The starting design is a 125-residue nanobody that sits against a helix and a neighbouring loop of its target, a histidine kinase from Bacteroidota (possibly a single domain of it). All complexes here are computed, and effects on binding are judged from those models rather than measured.

Target: MNTTFLAKRVLIVDDEADICLLLSGLLRRLGYQPTCAHFIEEGRQWLDSQQFDAIFLDLNLPDGLGFDLLPFIKEGQNVAKIIMISAFDGQAERRRATEQGADYFIGKPFTRRSVETALQTIQV

Starting binder: DVQLVESGGGLVQAGGSLRLSCAASGFTLSDTDMYWGRQAPGKGREWVSGILGIDGDTAYASSVKGRFTISRDNAKNTLYLQMNNLKPEDTALYYCAKLGEDYDSINVLANFAYWGQGTQVTVSS

The two are predicted to dock like this:
Amino acid sequence: MNTTFLAKRVLIVDDEADICLLLSGLLRRLGYQPTCAHFIEEGRQWLDSQQFDAIFLDLNLPDGLGFDLLPFIKEGQNVAKIIMISAFDGQAERRRATEQGADYFIGKPFTRRSVETALQTIQV
Amino acid sequence: DVQLVESGGGLVQAGGSLRLSCAASGFTLSDTDMYWGRQAPGKGREWVSGILGIDGDTAYASSVKGRFTISRDNAKNTLYLQMNNLKPEDTALYYCAKLGEDYDSINVLANFAYWGQGTQVTVSS
Repeated sequence: MNTTFLAKRVLIVDDEADICLLLSGLLRRLGYQPTCAHFIEEGRQWLDSQQFDAIFLDLNLPDGLGFDLLPFIKEGQNVAKIIMISAFDGQAERRRATEQGADYFIGKPFTRRSVETALQTIQV
Repeated sequence: DVQLVESGGGLVQAGGSLRLSCAASGFTLSDTDMYWGRQAPGKGREWVSGILGIDGDTAYASSVKGRFTISRDNAKNTLYLQMNNLKPEDTALYYCAKLGEDYDSINVLANFAYWGQGTQVTVSS
């Protein structure tokens, strides 16, 4: 019995409000507690104020690249698993994400199934 | 069978207000993620607002945030869009939508399996 599933917190960093709402709805139906940030700076503020079990991180954000958050997440006591999301699905971007400590990579457009697969694969 | 019927559109001067209604049948609106979209003449479809079934959380496109409010009346199985401080660029055919059981894309508008015929909003300057 996995009692931790119902208490897990997820941060979503994506500037597209319809995507954040859609992903939040999916995550809530799966028993997660999602929080949405639309900027890198907002994401940093959430990471400073509480711990997360997983982070869905868009690569392209209005105030920079999602890669800018990766070192911040890895420096702290945060054990969050990191799922990168990008419309640009190049081999170089996937390799950079892995090298900087991302646990999974999802191309856009993503699906309900690809999100569920990511969460199962990284055991969140 | 799912049906969505929009109403409440019309001609209004800039700065004015309208409330759109979307009467839903064939499913329970309070259990369902619901959306408003619009299409201006000669332009592509645009997501406007959404409300989640599970907890009533809402989101808005940046072009309408602070001016539009999505809500629902579960007893009437009806979705609403309150539109204040209307601008000429809000002129469009407005429609409500819900997702189908399966969807395969990030674009919420591309994932809609059900939508109504729409109601026209025209904002004069």

Numbering is sequential along each chain, with no antibody scheme. The binder's framework Trp47 and CDR2 residues Leu52 and Ala59 cover target Ala17, Asp18, Leu21 and Gly25. Binder Asp33 (CDR1) and Asp55 (CDR2) form salt bridges with target Arg29 and Arg28, respectively. CDR3 spans target Leu22 and the Pro109–Thr111 loop, where binder Ile106 makes a backbone hydrogen bond with target Phe110.

Introduced into CDR2, G50E and L52N give a predicted affinity that is severely compromised. Gly50 only grazed target Leu21, and Leu52 lay against Leu21 and Gly25. The candidate has no reliable pose, perhaps because polar groups suit this greasy patch poorly.

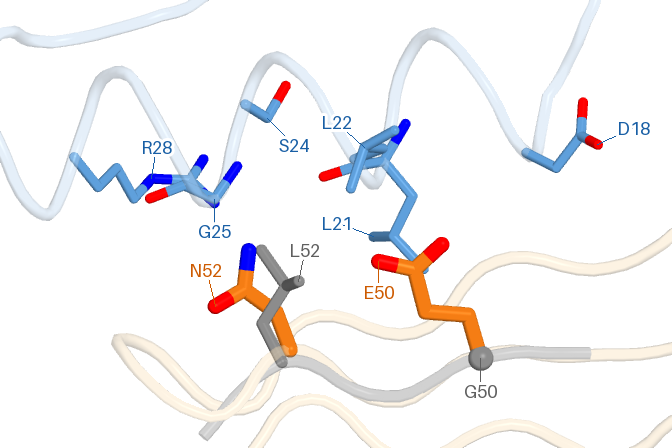
G50E and L52N, laid onto the earlier pose, with old side chains gray, new ones orange and target residues, including Leu21 and Gly25, blue. Each close-up shows one of several predicted models, with close polar atoms joined by dashes; the text goes by what most predictions agree on, which may be fewer bonds.

Modelled binding under D104E, in CDR3, is preserved. The longer acid trades contact with target Thr111 for a salt bridge to Arg113, apparently an even exchange. The starting design remains the running best.

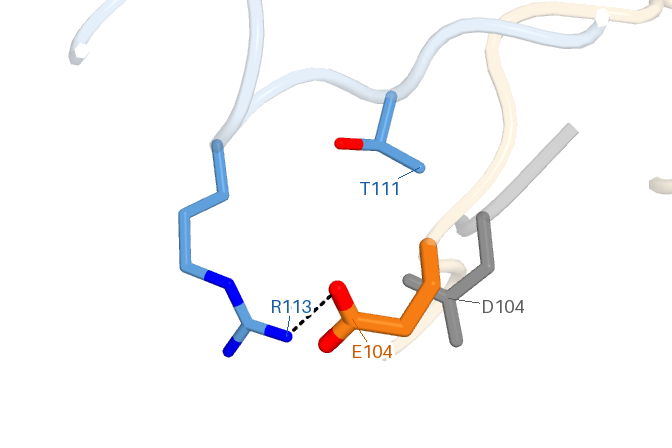
D104E beside target Thr111 and Arg113.

With D33E and L99F, the binder is expected to grip the target worse. Glu33 keeps the salt bridge to target Arg29, and Phe99 in CDR3 rests on target Leu22 and Arg112, where leucine only brushed Leu22. These contacts do not explain the loss, and both swaps are dropped.

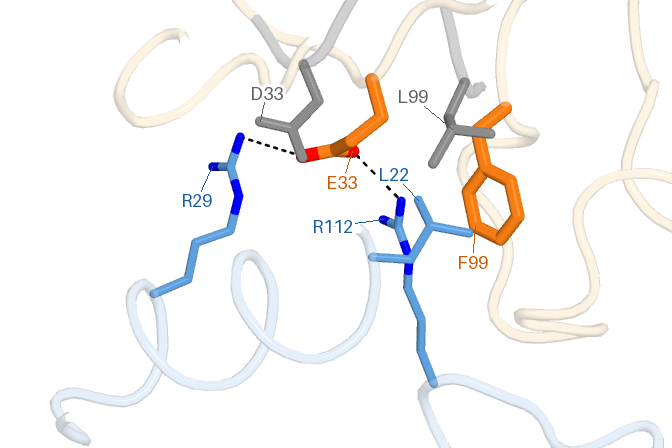
D33E and L99F with target Leu22, Arg29 and Arg112.

Compared with the running best, the binder carrying I51P shows a large loss of predicted affinity. Ile51 in CDR2 hardly meets target Leu21, yet the candidate has no dependable pose. Proline lacks a backbone NH and may distort the strand supporting CDR2.

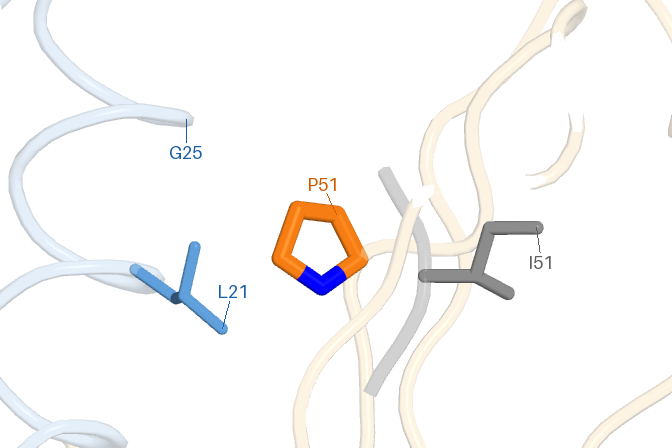
I51P near target Leu21 and Gly25.

The G50D and D104G variant is predicted to bind far less strongly, and cannot be placed with confidence. An acid at binder position 50 may crowd target Leu21, while glycine removes the side chain that met target Thr111. Either could be responsible.

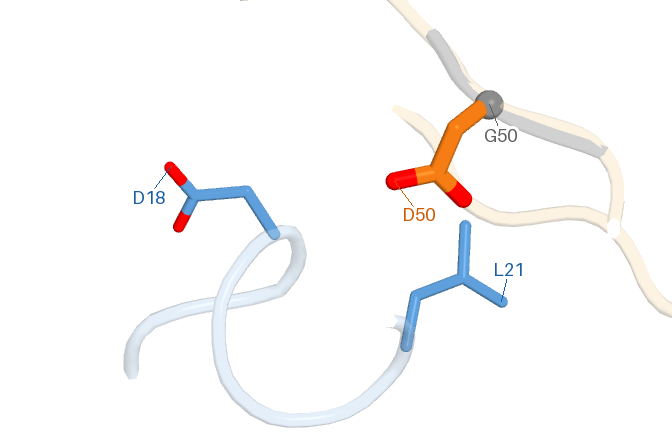
G50D, laid onto the earlier pose, near target Asp18 and Leu21.

Within CDR3, S105Y and V108P increase the computed affinity. Ser105 made only glancing contacts, whereas Tyr105 lies against target Pro109 and Thr111. Pro108 keeps valine's contacts with target Asp18 and Leu22 and may stiffen the loop. Binder Leu99 now meets target Leu22, and binder Tyr103 gains a backbone hydrogen bond to target Arg112. This candidate becomes the running best.

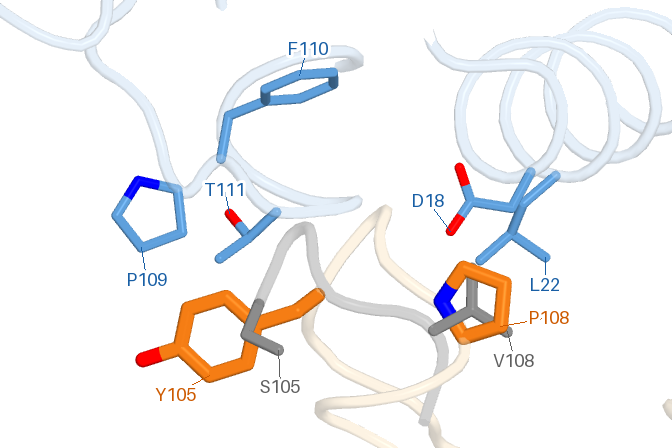
S105Y and V108P with target Asp18, Leu22, Pro109 and Thr111.

Added next, T58N in CDR2 and N107S in CDR3 improve the predicted affinity, and both are carried forward. Before and after, position 58 only skims target Leu21, and position 107 target Asp18 and Leu22, so the contacts offer no explanation.

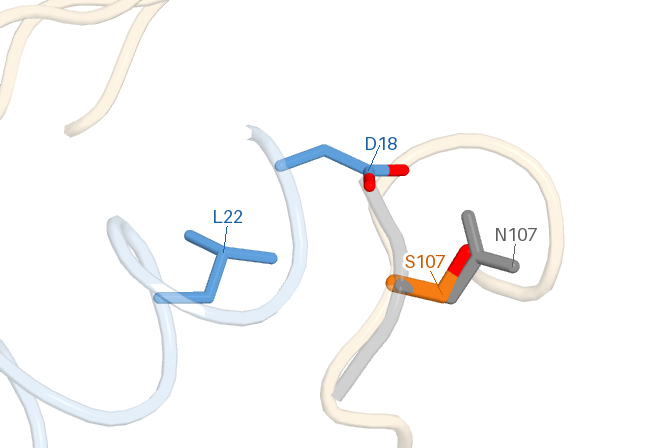
N107S beside target Asp18 and Leu22.

Modelled binding under the reversion Y105S is impaired. Serine scarcely reaches target Pro109 and Thr111, and binder Ile106 loses contact with target Arg112. This lone swap suggests that the tyrosine contributes in its own right, and it stays.

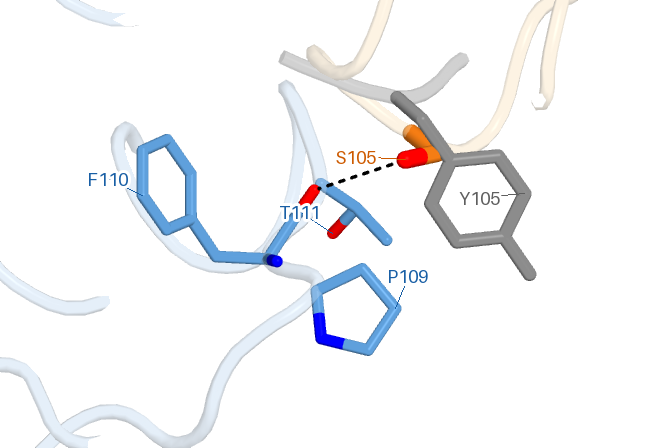
Y105S with target Pro109, Phe110 and Thr111.

With D33E alone, the binder's predicted grip is worse. Glu33 still pairs with target Arg29 and also touches Leu22, but binder Tyr103 and Asp104 lose their backbone hydrogen bonds to target Arg112. The extra methylene may nudge CDR3 out of place.

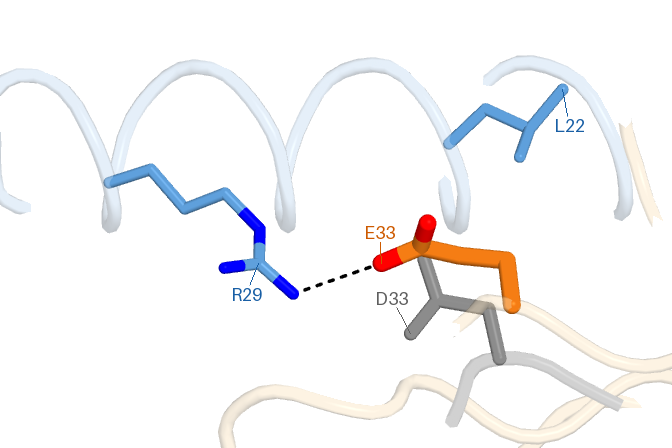
D33E with target Leu22 and Arg29.

Against the running best, the binder carrying Y105R shows essentially no change in computed affinity. Arginine keeps target Pro109 but lets go of Thr111, while binder Leu52 regains target Gly25. Arginine's long aliphatic stem may stand in for the ring. Tyr105 is retained.

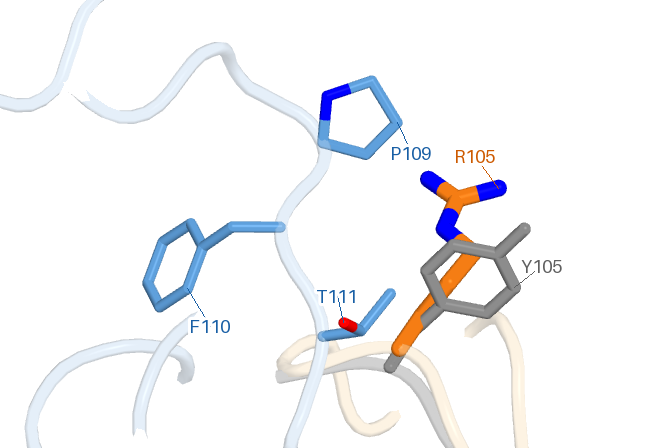
Y105R with target Pro109, Phe110 and Thr111.

The L99W and Y103W variant is expected to bind less strongly. Trp99 meets target Leu22 as leucine did. Trp103 only brushes target Thr111, giving up tyrosine's packing against Leu22 and Arg112 and its hydrogen bond to Arg112. The larger ring may not fit there.

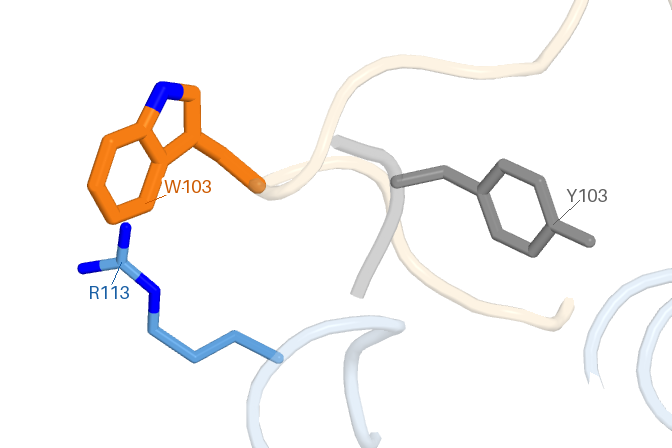
Y103W near target Arg113, with the old binder laid onto the new pose.

Within CDR3, Y105N and I106V decrease the predicted affinity. Asn105 holds target Pro109 but not Thr111. Ile106 nestled among target Ile19, Leu22, Leu23, Phe110, Thr111 and Arg112; valine keeps the backbone bond to Phe110 but loses Ile19, Leu23 and Arg112, probably underfilling a hydrophobic pocket. Two backbone hydrogen bonds to Arg112 also disappear.

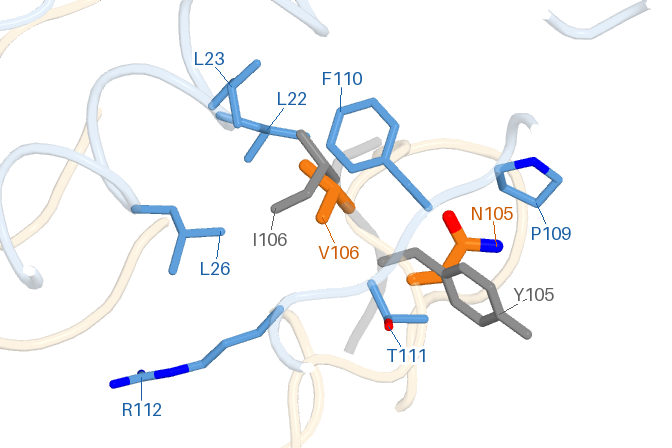
Y105N and I106V with target Leu22, Leu23 and Pro109 through Arg112.

Introduced into CDR2, L52V and D57E compromise the modelled affinity. Val52 keeps target Leu21 and adds Gly25. Asp57 lay on Leu21 and formed a salt bridge with target Arg28, whereas Glu57 merely rests against Arg28. Binder Tyr103 also loses its hold on target Arg112, and a new salt bridge from binder Asp33 to that arginine apparently cannot compensate.

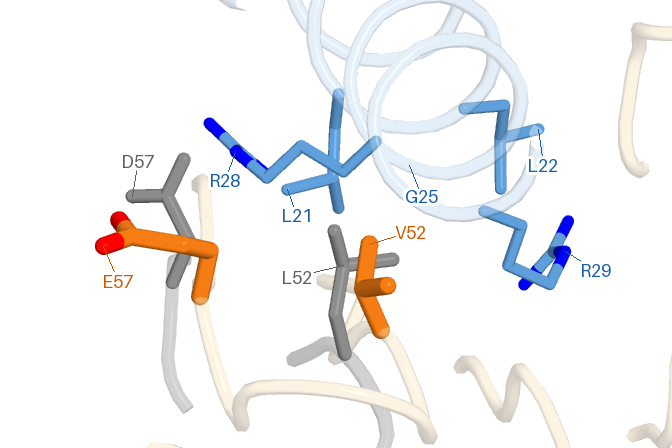
L52V and D57E with target Leu21, Gly25 and Arg28.

Predicted binding under D104E, now made on the current running best, is improved. Glu104 keeps the backbone hydrogen bond with target Arg112 and adds packing against Thr111. The same swap was neutral earlier, so its value seems to depend on the surrounding residues. It is carried forward.

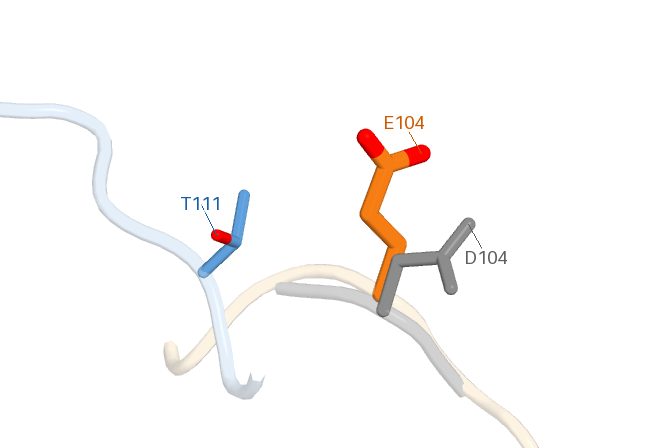
D104E beside target Thr111.

With N58Y and I106S, the binder is expected to grip the target far worse. Position 58 stays at the fringe of target Leu21. Ser106 finds no lasting contact, the pose shifts, and binder Tyr103 and Glu104 lose their hydrogen bonds to target Arg112. Emptying isoleucine's pocket is the likelier cause, though the swaps are not tested separately.

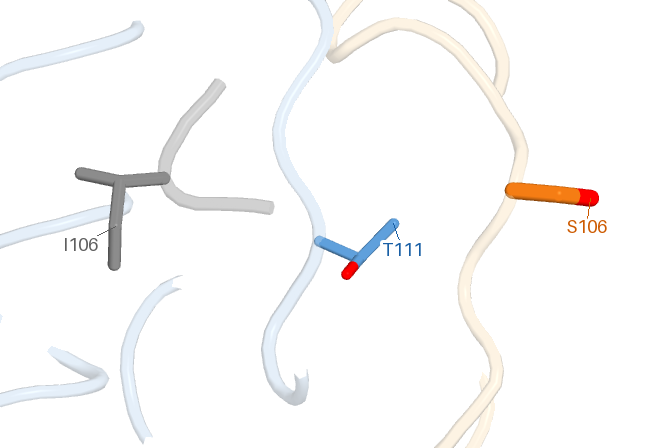
I106S near target Thr111, with the old binder laid onto the new pose.

Relative to the running best, the binder carrying N58F and Y103L shows a large loss of computed affinity. Phe58 remains peripheral. Tyr103 lay against target Leu22 and Arg112 and hydrogen-bonded to Arg29 and Arg112, whereas leucine hardly reaches Arg112. Binder Leu99 also leaves target Leu22, suggesting that the tyrosine helps organise its neighbours.

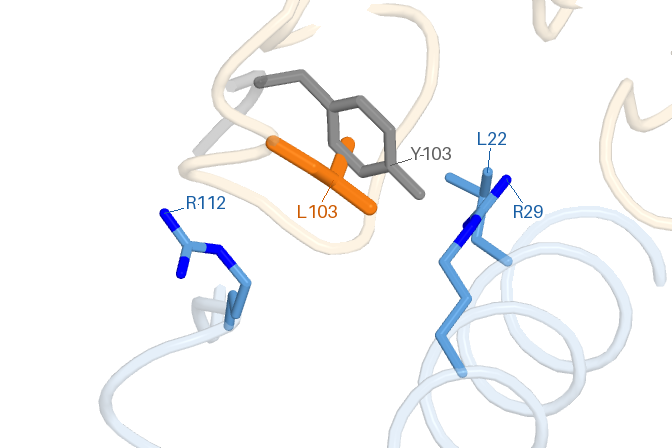
Y103L with target Leu22, Arg29 and Arg112.

The L52F variant is predicted to bind far less strongly. The ring leaves target Leu21 for Ser24, Gly25 and Arg28. Binder Asp57 loses Leu21 too, and binder Tyr105 loses target Pro109. Phenylalanine is probably too bulky to sit so close to the helix.

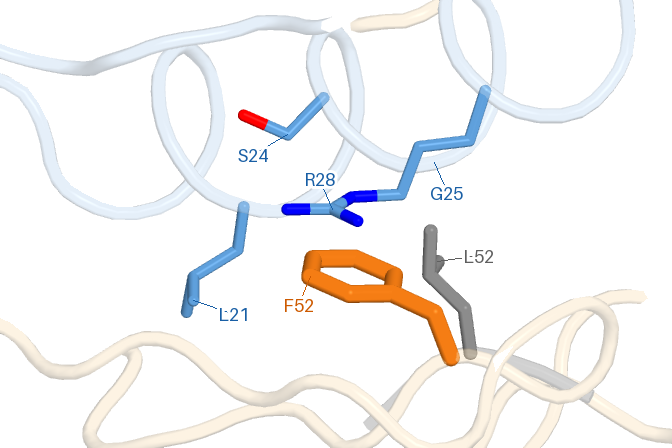
L52F with target Leu21, Ser24, Gly25 and Arg28, with the old binder laid onto the new pose.

The overall best design carries T58N, D104E, S105Y, N107S and V108P. It has a confidently modelled interface and is predicted to bind far better than the start.

Final binder: DVQLVESGGGLVQAGGSLRLSCAASGFTLSDTDMYWGRQAPGKGREWVSGILGIDGDNAYASSVKGRFTISRDNAKNTLYLQMNNLKPEDTALYYCAKLGEDYEYISPLANFAYWGQGTQVTVSS

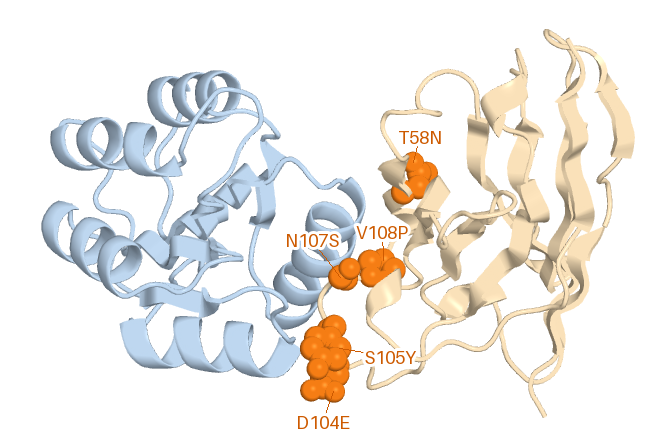
The whole final complex, with the target pale blue, the binder pale orange and side chains that differ from the start as orange spheres.

Against this target, the predictions favor a CDR3 that fills the space between helix and loop while hydrogen-bonding to the backbone of target Phe110 and Arg112. On the binder, that means hydrophobic isoleucine at 106, tyrosine at 103, and a large side chain, tyrosine or arginine, at 105 over target Pro109. In that setting, glutamate is preferred at 104. Binder Pro108, Ser107 and Asn58 arrive in favorable pairs, so their individual worth is unknown.

Along the helix, the models favor binder Leu52 over target Leu21, and short acids at binder positions 33 and probably 57, facing target Arg29 and Arg28. They disfavor phenylalanine at 52, proline at 51 and serine at 105. Judging only from paired swaps, they also argue against acids at 50, aromatics at 99, replacing Tyr103 and shrinking Ile106.